# An antibody Fv against an IS200-like transposase domain

## The starting interface

The starting design is an antibody Fv that sits over the N-terminal segment of its target, a bacterial transposase IS200-like domain-containing protein. All structures here are computed models, and the outcomes are predictions drawn from them, not measurements.

Target sequence: MTRPLRIEYPDAFYHVMTRGNARLPIFEDDSDREGFLALLGTVSDRFNFVFHSFILMGNHYHLLLETPDANLSAGMRHINGVYTQSFNRRHGRSGHVFQGRYKAILVDAEL

Starting design: VH: QITLKESGPTLVKPTQTLTLTCTFSGFSSSDVRIIVSWIRQPPGKALEWLASILWSDRKLYNPSLKSRLTVTKDTSKNQVVLTMTNMDPVDTATYYCARLYEQGFDYWGQGTLVTVSS VL: DIQMTQSPSSLSTSVGDRVTITCRASQDIDDSLAWYQQKPGKAPKLLIYDADNLASGVASRFSGSGSGTDFTFTISSLQPEDVATYFCQQSRRFPFTFGQGTKLEIK

This is the structural model for those sequences.
Amino acid sequence: MTRPLRIEYPDAFYHVMTRGNARLPIFEDDSDREGFLALLGTVSDRFNFVFHSFILMGNHYHLLLETPDANLSAGMRHINGVYTQSFNRRHGRSGHVFQGRYKAILVDAEL
Amino acid sequence: QITLKESGPTLVKPTQTLTLTCTFSGFSSSDVRIIVSWIRQPPGKALEWLASILWSDRKLYNPSLKSRLTVTKDTSKNQVVLTMTNMDPVDTATYYCARLYEQGFDYWGQGTLVTVSS
Amino acid sequence: DIQMTQSPSSLSTSVGDRVTITCRASQDIDDSLAWYQQKPGKAPKLLIYDADNLASGVASRFSGSGSGTDFTFTISSLQPEDVATYFCQQSRRFPFTFGQGTKLEIK
Repeated sequence: MTRPLRIEYPDAFYHVMTRGNARLPIFEDDSDREGFLALLGTVSDRFNFVFHSFILMGNHYHLLLETPDANLSAGMRHINGVYTQSFNRRHGRSGHVFQGRYKAILVDAEL
Repeated sequence: QITLKESGPTLVKPTQTLTLTCTFSGFSSSDVRIIVSWIRQPPGKALEWLASILWSDRKLYNPSLKSRLTVTKDTSKNQVVLTMTNMDPVDTATYYCARLYEQGFDYWGQGTLVTVSS
Repeated sequence: DIQMTQSPSSLSTSVGDRVTITCRASQDIDDSLAWYQQKPGKAPKLLIYDADNLASGVASRFSGSGSGTDFTFTISSLQPEDVATYFCQQSRRFPFTFGQGTKLEIK
């Protein structure tokens, strides 16, 4: 199975996907989704990410994003870490929300 | 039948500009899964990455050499060209063209030894 | 820039011995690490990519492991044709950087 390139460099475009642990929901209600979207706004400000689109499914999410500062790993660690903390706090849970690290694929900017 | 081959001068005088051409076949430099790069190796020393050119024509350079390097490509000719200015004897090395695919440099040219001396 | 430090710098062992070479990245590179073999006068040959994936046509005695910052390359049973210099290289982010190499010899 071929793994696509996921190299970090200025202005790289990525399709990012992260999946919930054990097929469990990562968004249980609209407040979870609204909190995640607010977090994307924070990451845009703090990490200079540019989010072009997003799809928030019940047990995974997809992002199309651009990284002017070549910092995909740092920004994604923040998104998933902060969301995990918030989700667990809201739902009285502990432990991992996501199954492993995010998946990322370099994409052509014209797509 | 993926191949890459470096061509250009093998002897350059100090202060001159080196121009090397990588001619390749069996893949496209417009493929988003592939990055064509220049890498050098001084005799008996470690490999040093010099420059890469992406499918989008985005160019990336080793920061320690950035002011001296230019990389360009011609996708229709399957060529990538490296220019390095103000050559010095310490730049004597074997220069390789290589492709990055699946996070590894899986195909390399044979390399060309460039000697910089008076 | 991500520095890659290999250990040992040279190694002399016997045919049939297990060979282990380590590589440490100065920053987390996940599993974006490659191992190369280089024989004198030749271009490097890719052996392992993404830390533990064997490249096409490479003998099964070669393997790799690790993630994050600490990586290991192993030859399960050294063969005479394995005399070479071995390099690690991180492909996580520009600028790409290589280890200084490990020269492998047979006693």

HC and LC mark the binder's heavy and light chains, each numbered sequentially.

Hydrophobic contacts run along the segment: HC Ile35 and Leu100 meet target Leu5, LC Phe94 and Phe96 cover target Ile7, and HC Leu54 and Leu60 lie against target Tyr9. HC Gln103 hydrogen-bonds to the backbone of target Arg6. The light chain supplies the salt bridges, pairing its aspartates with target Arg3 and Arg101, and LC Arg92 and Arg93 with target Glu8.

## CDR-H3, CDR-L3 and neighbouring loops

The first variant changes HC leucine 54 to tryptophan, HC glutamate 102 to leucine, LC serine 91 to valine and LC arginine 93 to asparagine. Predicted affinity falls sharply from the start. Leucine cannot reproduce the glutamate's hydrogen bond to target Thr2, and asparagine has no charge to pair with target Glu8. Either loss could matter, as could added bulk beside target Tyr9 and Ile7, but the variant has no reliable placement to show which.

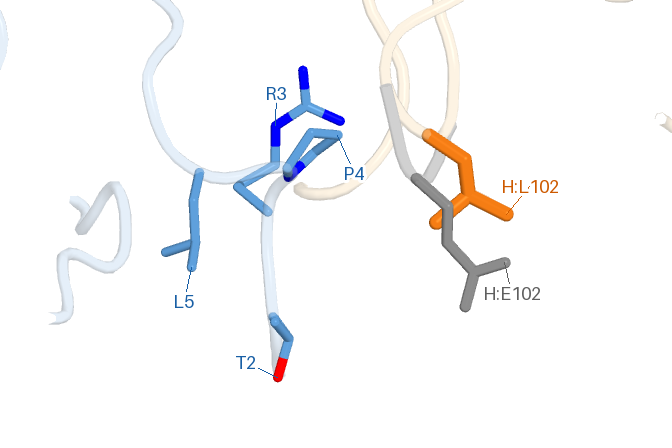
HC glutamate 102 to leucine is shown beside target Thr2 to Leu5, with the old side chain gray, the new one orange and target residues blue. The close-ups each come from a single predicted structure, whose polar contacts are dashed; the text follows the consensus of the predictions, so the two can differ.

Changing only LC phenylalanine 94 to methionine ranks worse than the start. The phenylalanine lies against target Ile7 and Tyr9 while its backbone hydrogen-bonds to that of target Glu8. A flexible methionine may fill this space less well than a rigid ring in this background, though its contacts are uncertain.

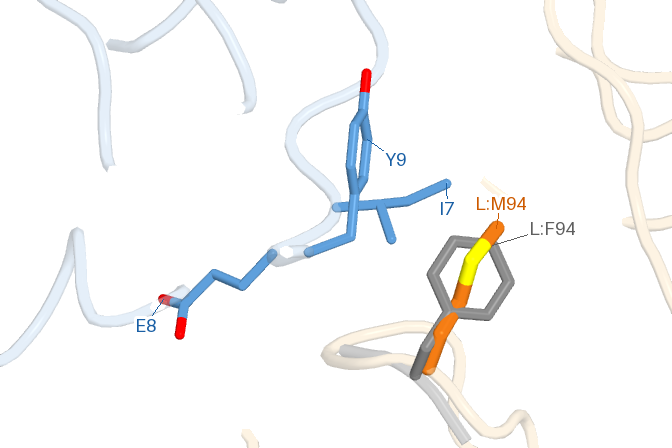
LC phenylalanine 94 to methionine appears with target Ile7, Glu8 and Tyr9.

In CDR-H3, HC glutamine 103 to threonine is predicted to diminish binding. Glutamine rests against target Leu5 and Arg6 and bonds to the latter's backbone. Threonine is also polar but may be too short to do the same; the model does not settle its position.

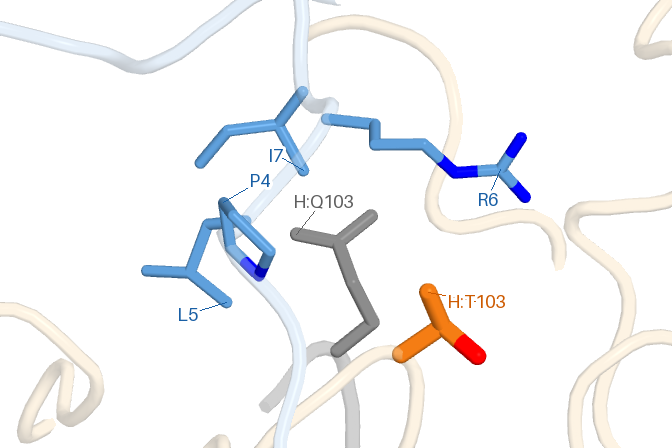
HC glutamine 103 to threonine is drawn with target Pro4 to Ile7.

Another variant combines HC valine 32 to leucine, HC tryptophan 55 to isoleucine, HC arginine 58 to leucine and LC arginine 92 to alanine. The modelled interface deteriorates greatly, leaving no dependable binding geometry. The mutations remove the ring against target Leu106, the donor to the target Pro10 backbone, and the side chain that pairs with target Glu8 and bonds to target Tyr102. Their separate costs are unknown.

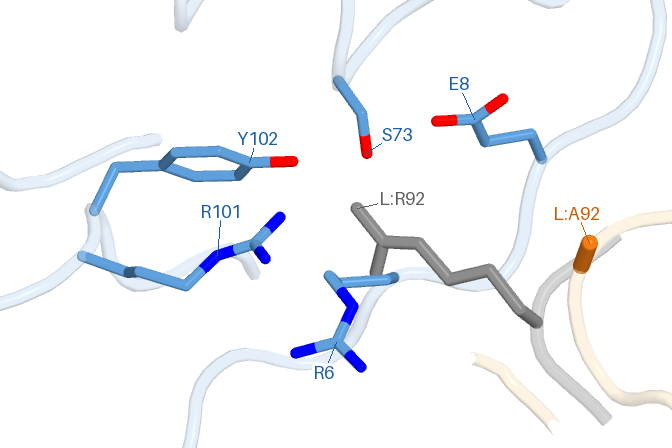
LC arginine 92 to alanine is shown among target Arg6, Glu8, Arg101 and Tyr102.

With HC tyrosine 101 to leucine, LC aspartate 30 to tryptophan, LC arginine 92 to asparagine and LC phenylalanine 94 to asparagine, the design ranks far worse. The Fv cannot be placed with confidence. Plausibly it misses the salt bridges from LC Asp30 to target Arg101 and from LC Arg92 to target Glu8, along with aromatic cover on target Thr2, Ile7 and Tyr9.

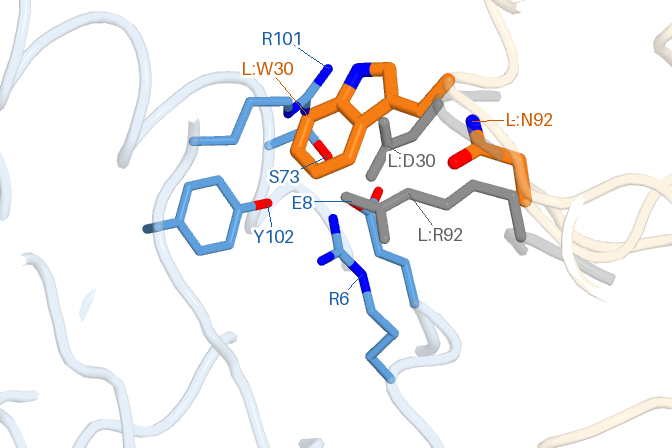
LC arginine 92 to asparagine and LC aspartate 30 to tryptophan are overlaid on the earlier pose near target Glu8 and Arg101.

HC glutamine 103 to arginine is predicted to destabilize the complex severely. Arginine can donate hydrogen bonds, but it is longer and would bring positive charge close to target Arg3 and Arg6. Crowding or repulsion is only an inference, since the bound arrangement is unresolved.

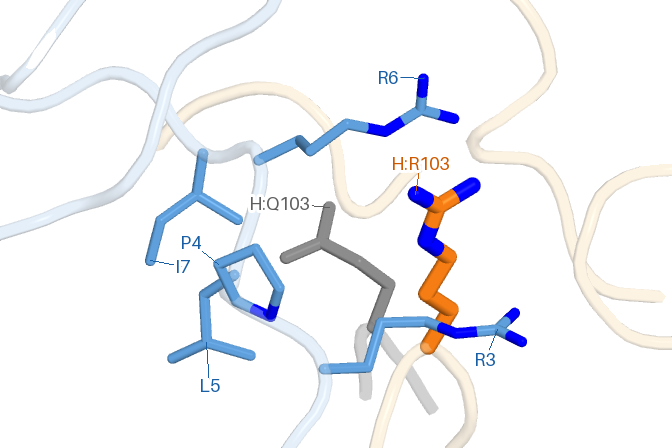
HC glutamine 103 to arginine appears beside target Arg3 to Ile7.

For HC glutamine 103 to leucine, predicted affinity also falls steeply, with no clear placement. Leucine offers similar bulk but no side-chain hydrogen bond. Taken with threonine and arginine, this suggests that the backbone of target Arg6 suits a neutral, polar partner with glutamine's reach.

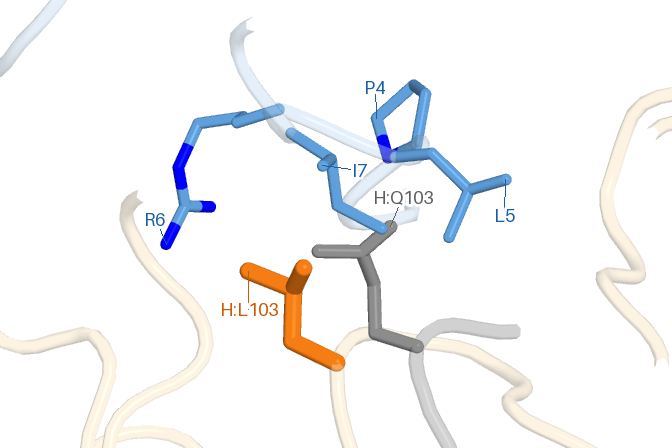
HC glutamine 103 to leucine is shown with target Pro4 to Ile7.

## CDR-H2, CDR-H1 and the interface rim

In CDR-H2, HC leucine 60 to asparagine ranks better than the start and becomes the current lead. Leucine touches target Tyr9, whereas asparagine makes no persistent target contact in this model. Elsewhere, HC Leu100 loses its packing with target Ile7, LC Asp50 its packing with target Arg3, and LC Phe94 its backbone bond to target Glu8. These losses do not explain the gain.

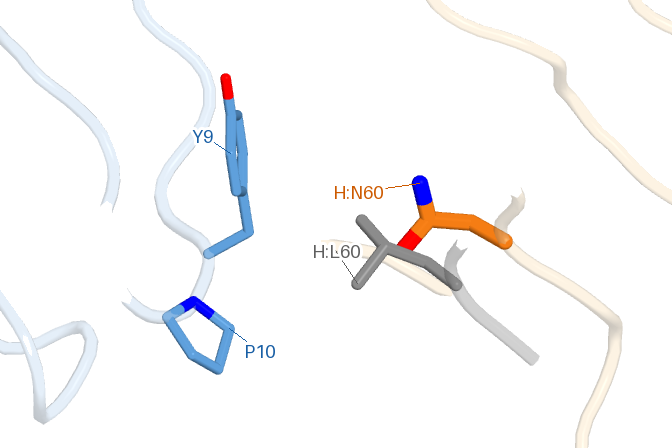
HC leucine 60 to asparagine is drawn beside target Tyr9 and Pro10.

On that lead, HC arginine 33 to isoleucine in CDR-H1 is predicted to diminish binding and is not kept. Arginine only grazes target Leu5, and isoleucine makes similarly faint contact with target Pro4 and Leu5. LC Arg92 also loses its packing against target Glu8, so the cost may be indirect.

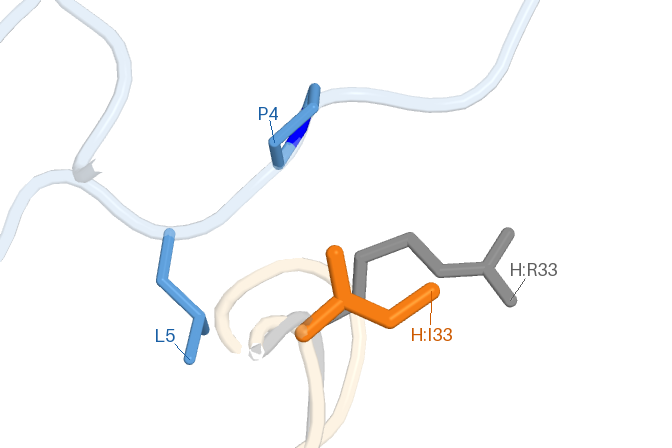
HC arginine 33 to isoleucine appears with target Pro4 and Leu5.

The next variant carries HC leucine 54 to phenylalanine, HC glutamate 102 to arginine, LC tyrosine 49 to valine and LC aspartate 50 to glutamate. It ranks far worse than the current lead. The new HC residues still touch target Tyr9 and Thr2, but the framework valine loses a faint contact with target Met1, and LC Glu50 pairs with target Arg3 where aspartate also reaches target Arg6.

The effects spread. HC Gln103 moves its backbone bond from target Arg6 to Pro4, HC Trp55 leaves target Leu106, and HC Arg58 loses its bond to target Pro10. New contacts from HC Arg33 to target Ile105 and Leu106 apparently fail to compensate.

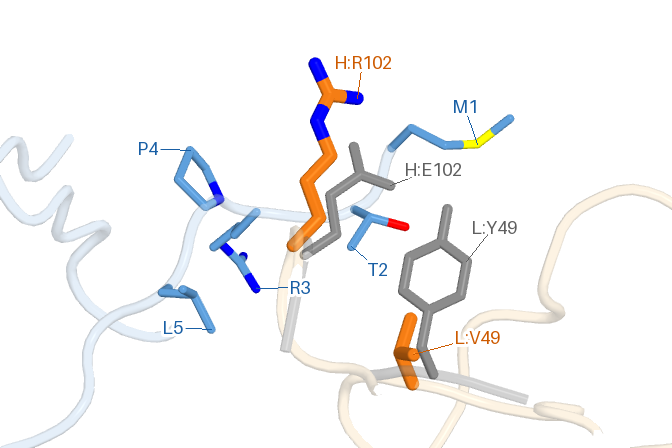
HC glutamate 102 to arginine and LC tyrosine 49 to valine are shown with target Met1 to Leu5.

## Both chains along the N-terminal segment

Together, HC glutamine 103 to glycine, HC glycine 104 to alanine, LC serine 32 to asparagine and LC arginine 93 to isoleucine make predicted affinity fall far below the current lead's. No trustworthy geometry emerges. HC Gly104 and LC Ser32 have little target contact to lose, so the likelier costs are the glutamine's bond to target Arg6 and the arginine's salt bridge to target Glu8.

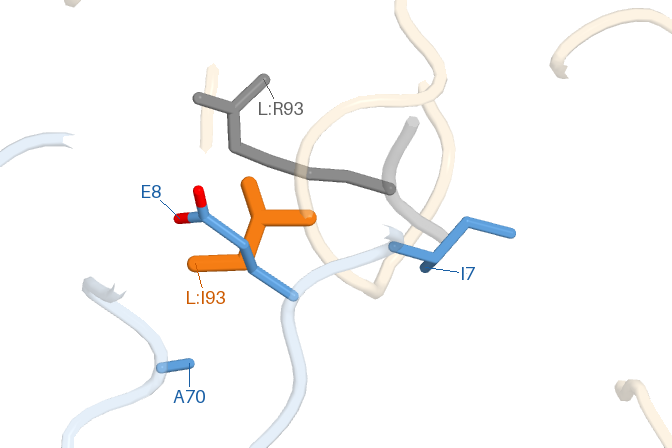
LC arginine 93 to isoleucine is drawn with target Ile7, Glu8 and Ala70.

A variant with HC arginine 33 to lysine, HC isoleucine 34 to threonine, LC serine 32 to asparagine and LC tyrosine 49 to histidine is predicted to destabilize the complex greatly. The original residues only brush target Leu5, Arg6 or Met1, and the new placement is uncertain, so contacts do not account for the drop. Some of these positions may support loop shape.

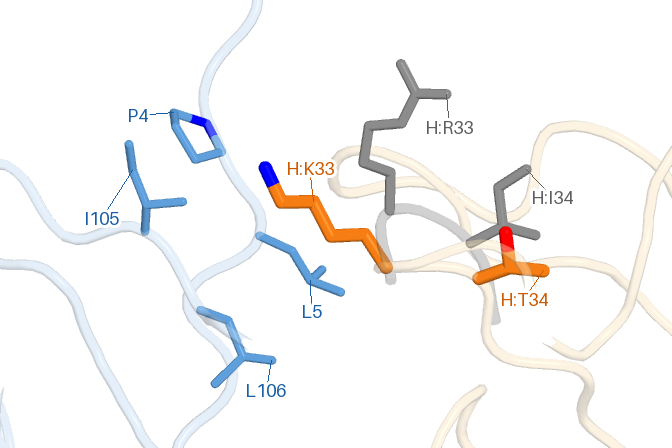
HC arginine 33 to lysine and HC isoleucine 34 to threonine appear near target Pro4, Leu5, Ile105 and Leu106.

Next come HC leucine 54 to valine, HC arginine 58 to isoleucine, LC aspartate 28 to tyrosine and LC serine 91 to methionine. The modelled interface deteriorates badly and loses a well-defined pose. Shorter, branched side chains may cover target Tyr9 poorly, isoleucine cannot replace the arginine's bond to target Pro10, and tyrosine gives up a salt bridge to target Arg101.

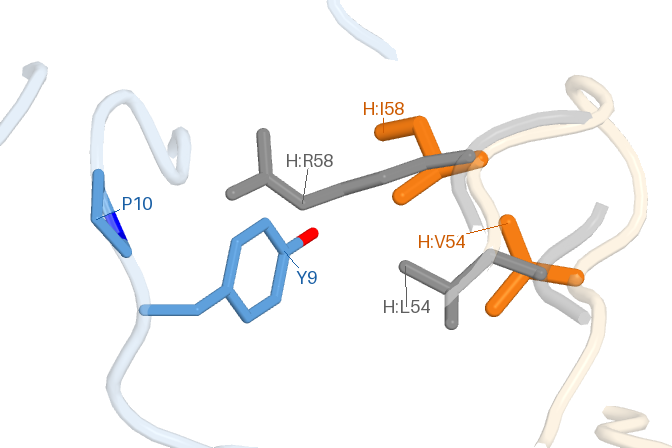
HC arginine 58 to isoleucine and HC leucine 54 to valine are overlaid on the earlier pose beside target Tyr9 and Pro10.

Combining HC glutamine 103 to alanine, LC aspartate 28 to leucine, LC tyrosine 49 to arginine and LC phenylalanine 94 to glycine ranks far worse. The new contacts cannot be read reliably, but the mutations strip away groups that engage target Arg6, Arg101, Ile7 and Tyr9. Glycine may also loosen CDR-L3. The current lead still differs from the start only at HC Asn60.

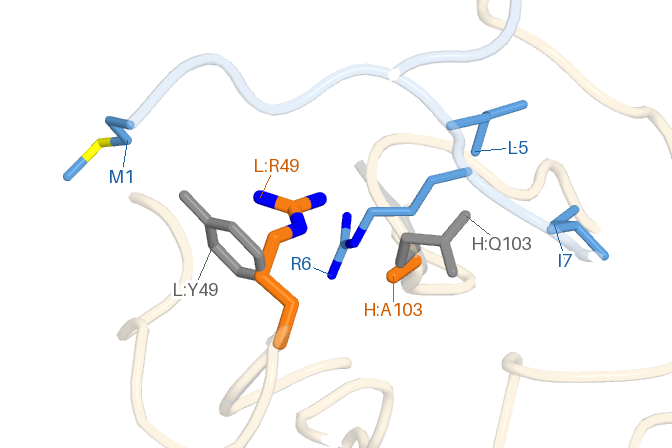
HC glutamine 103 to alanine and LC tyrosine 49 to arginine are overlaid on the earlier pose with target Met1, Leu5, Arg6 and Ile7.

## CDR-L3 at target Glu8 and the heavy-chain flank

LC arginine 92 to lysine is predicted to boost binding and joins HC Asn60 in the current lead. Lysine preserves the backbone bond and salt bridge with target Glu8 and a hydrogen bond to target Ser73, while giving up packing against Glu8 and the bond to target Tyr102. A smaller positive group seems sufficient here, though the contacts do not show why it is preferred.

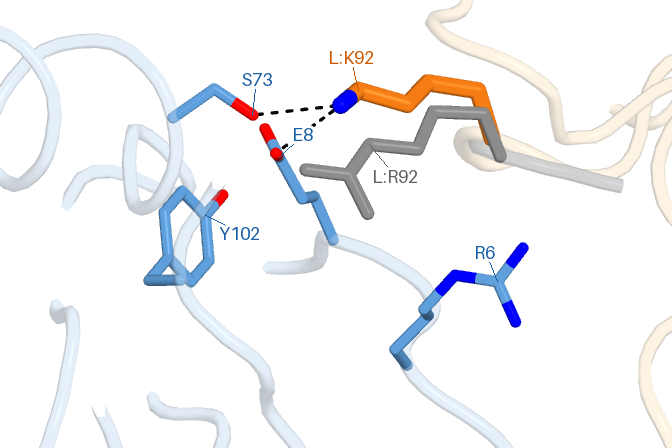
LC arginine 92 to lysine is shown among target Arg6, Glu8, Ser73 and Tyr102.

On this background, a variant changes HC valine 32 to alanine, HC isoleucine 35 to leucine, HC glutamate 102 to alanine and LC phenylalanine 94 to methionine. Predicted affinity rises, and all four mutations are kept. HC residue 32 shifts from target Val107 to Met1, HC Leu35 only skims target Leu5 and Ile7, and HC Ala102 leaves target Thr2. LC Met94 lets go of target Ile7, holds Tyr9 and restores the backbone bond with Glu8.

Elsewhere, HC Arg33, Trp55 and Ser56 gain contact with target Met1, Val107 and Asp108, respectively. Packing is lost from HC Leu100 and Gln103 to target Leu5 and from LC Asp30 to target Arg101. No single mutation can take the credit. Since LC Met94 alone ranks worse on the starting design, it either depends on context or carries a cost that the others outweigh.

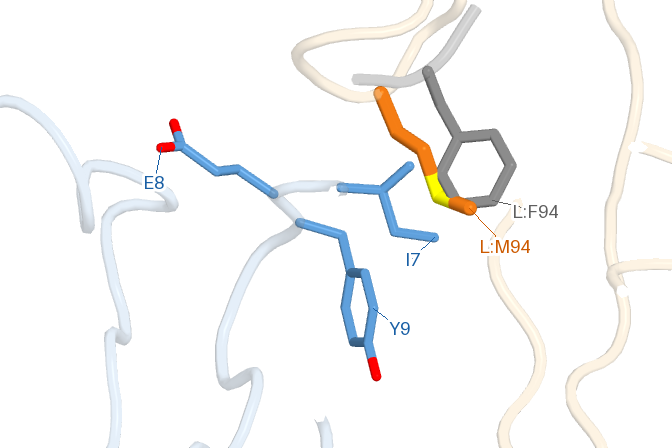
LC phenylalanine 94 to methionine is drawn beside target Ile7, Glu8 and Tyr9.

## The whole interface

This last variant is the best overall, ranking far better than the start with a confidently modelled interface. It carries HC Ala32, Leu35, Asn60 and Ala102, with LC Lys92 and Met94.

Final design: VH: QITLKESGPTLVKPTQTLTLTCTFSGFSSSDARILVSWIRQPPGKALEWLASILWSDRKNYNPSLKSRLTVTKDTSKNQVVLTMTNMDPVDTATYYCARLYAQGFDYWGQGTLVTVSS VL: DIQMTQSPSSLSTSVGDRVTITCRASQDIDDSLAWYQQKPGKAPKLLIYDADNLASGVASRFSGSGSGTDFTFTISSLQPEDVATYFCQQSKRMPFTFGQGTKLEIK

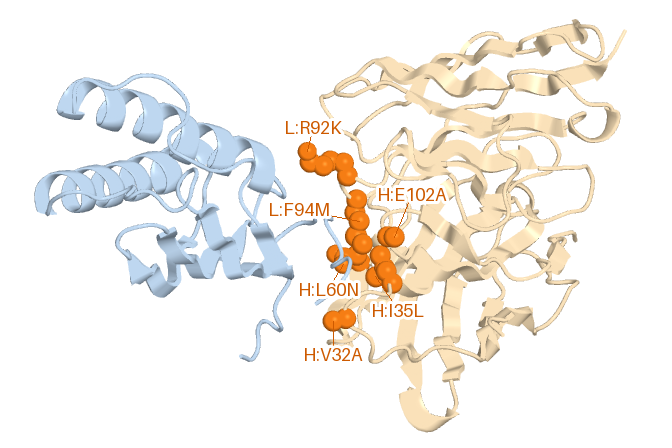
The final complex is shown with the target pale blue, the binder pale orange and side chains that differ from the start as orange spheres.

The predictions favor a binder that holds target Arg6 to Pro10 through backbone hydrogen bonds and complementary charge. The clearest preference is glutamine at HC 103, facing the target Arg6 backbone. Positive side chains suit LC 92 and 93 around target Glu8, with lysine preferred at 92, while aspartates at LC 30, 31 and 50 pair with target Arg101 or Arg6.

Around this core, the best model keeps LC Phe96 on target Ile7, HC Trp55 on target Val107, HC Leu54 and LC Met94 on target Tyr9, and HC Arg58 bonded to target Pro10. Asparagine, which also touches target Tyr9 in the final model, is favored over leucine at HC 60. Small side chains fit HC 32 and 102, at least in combination.

The predictions argue against threonine, arginine or leucine at HC 103 and isoleucine at HC 33. They also disfavor the combinations that remove light-chain salt bridges, and they give no reason to assume that a residue with little target contact is safe to change.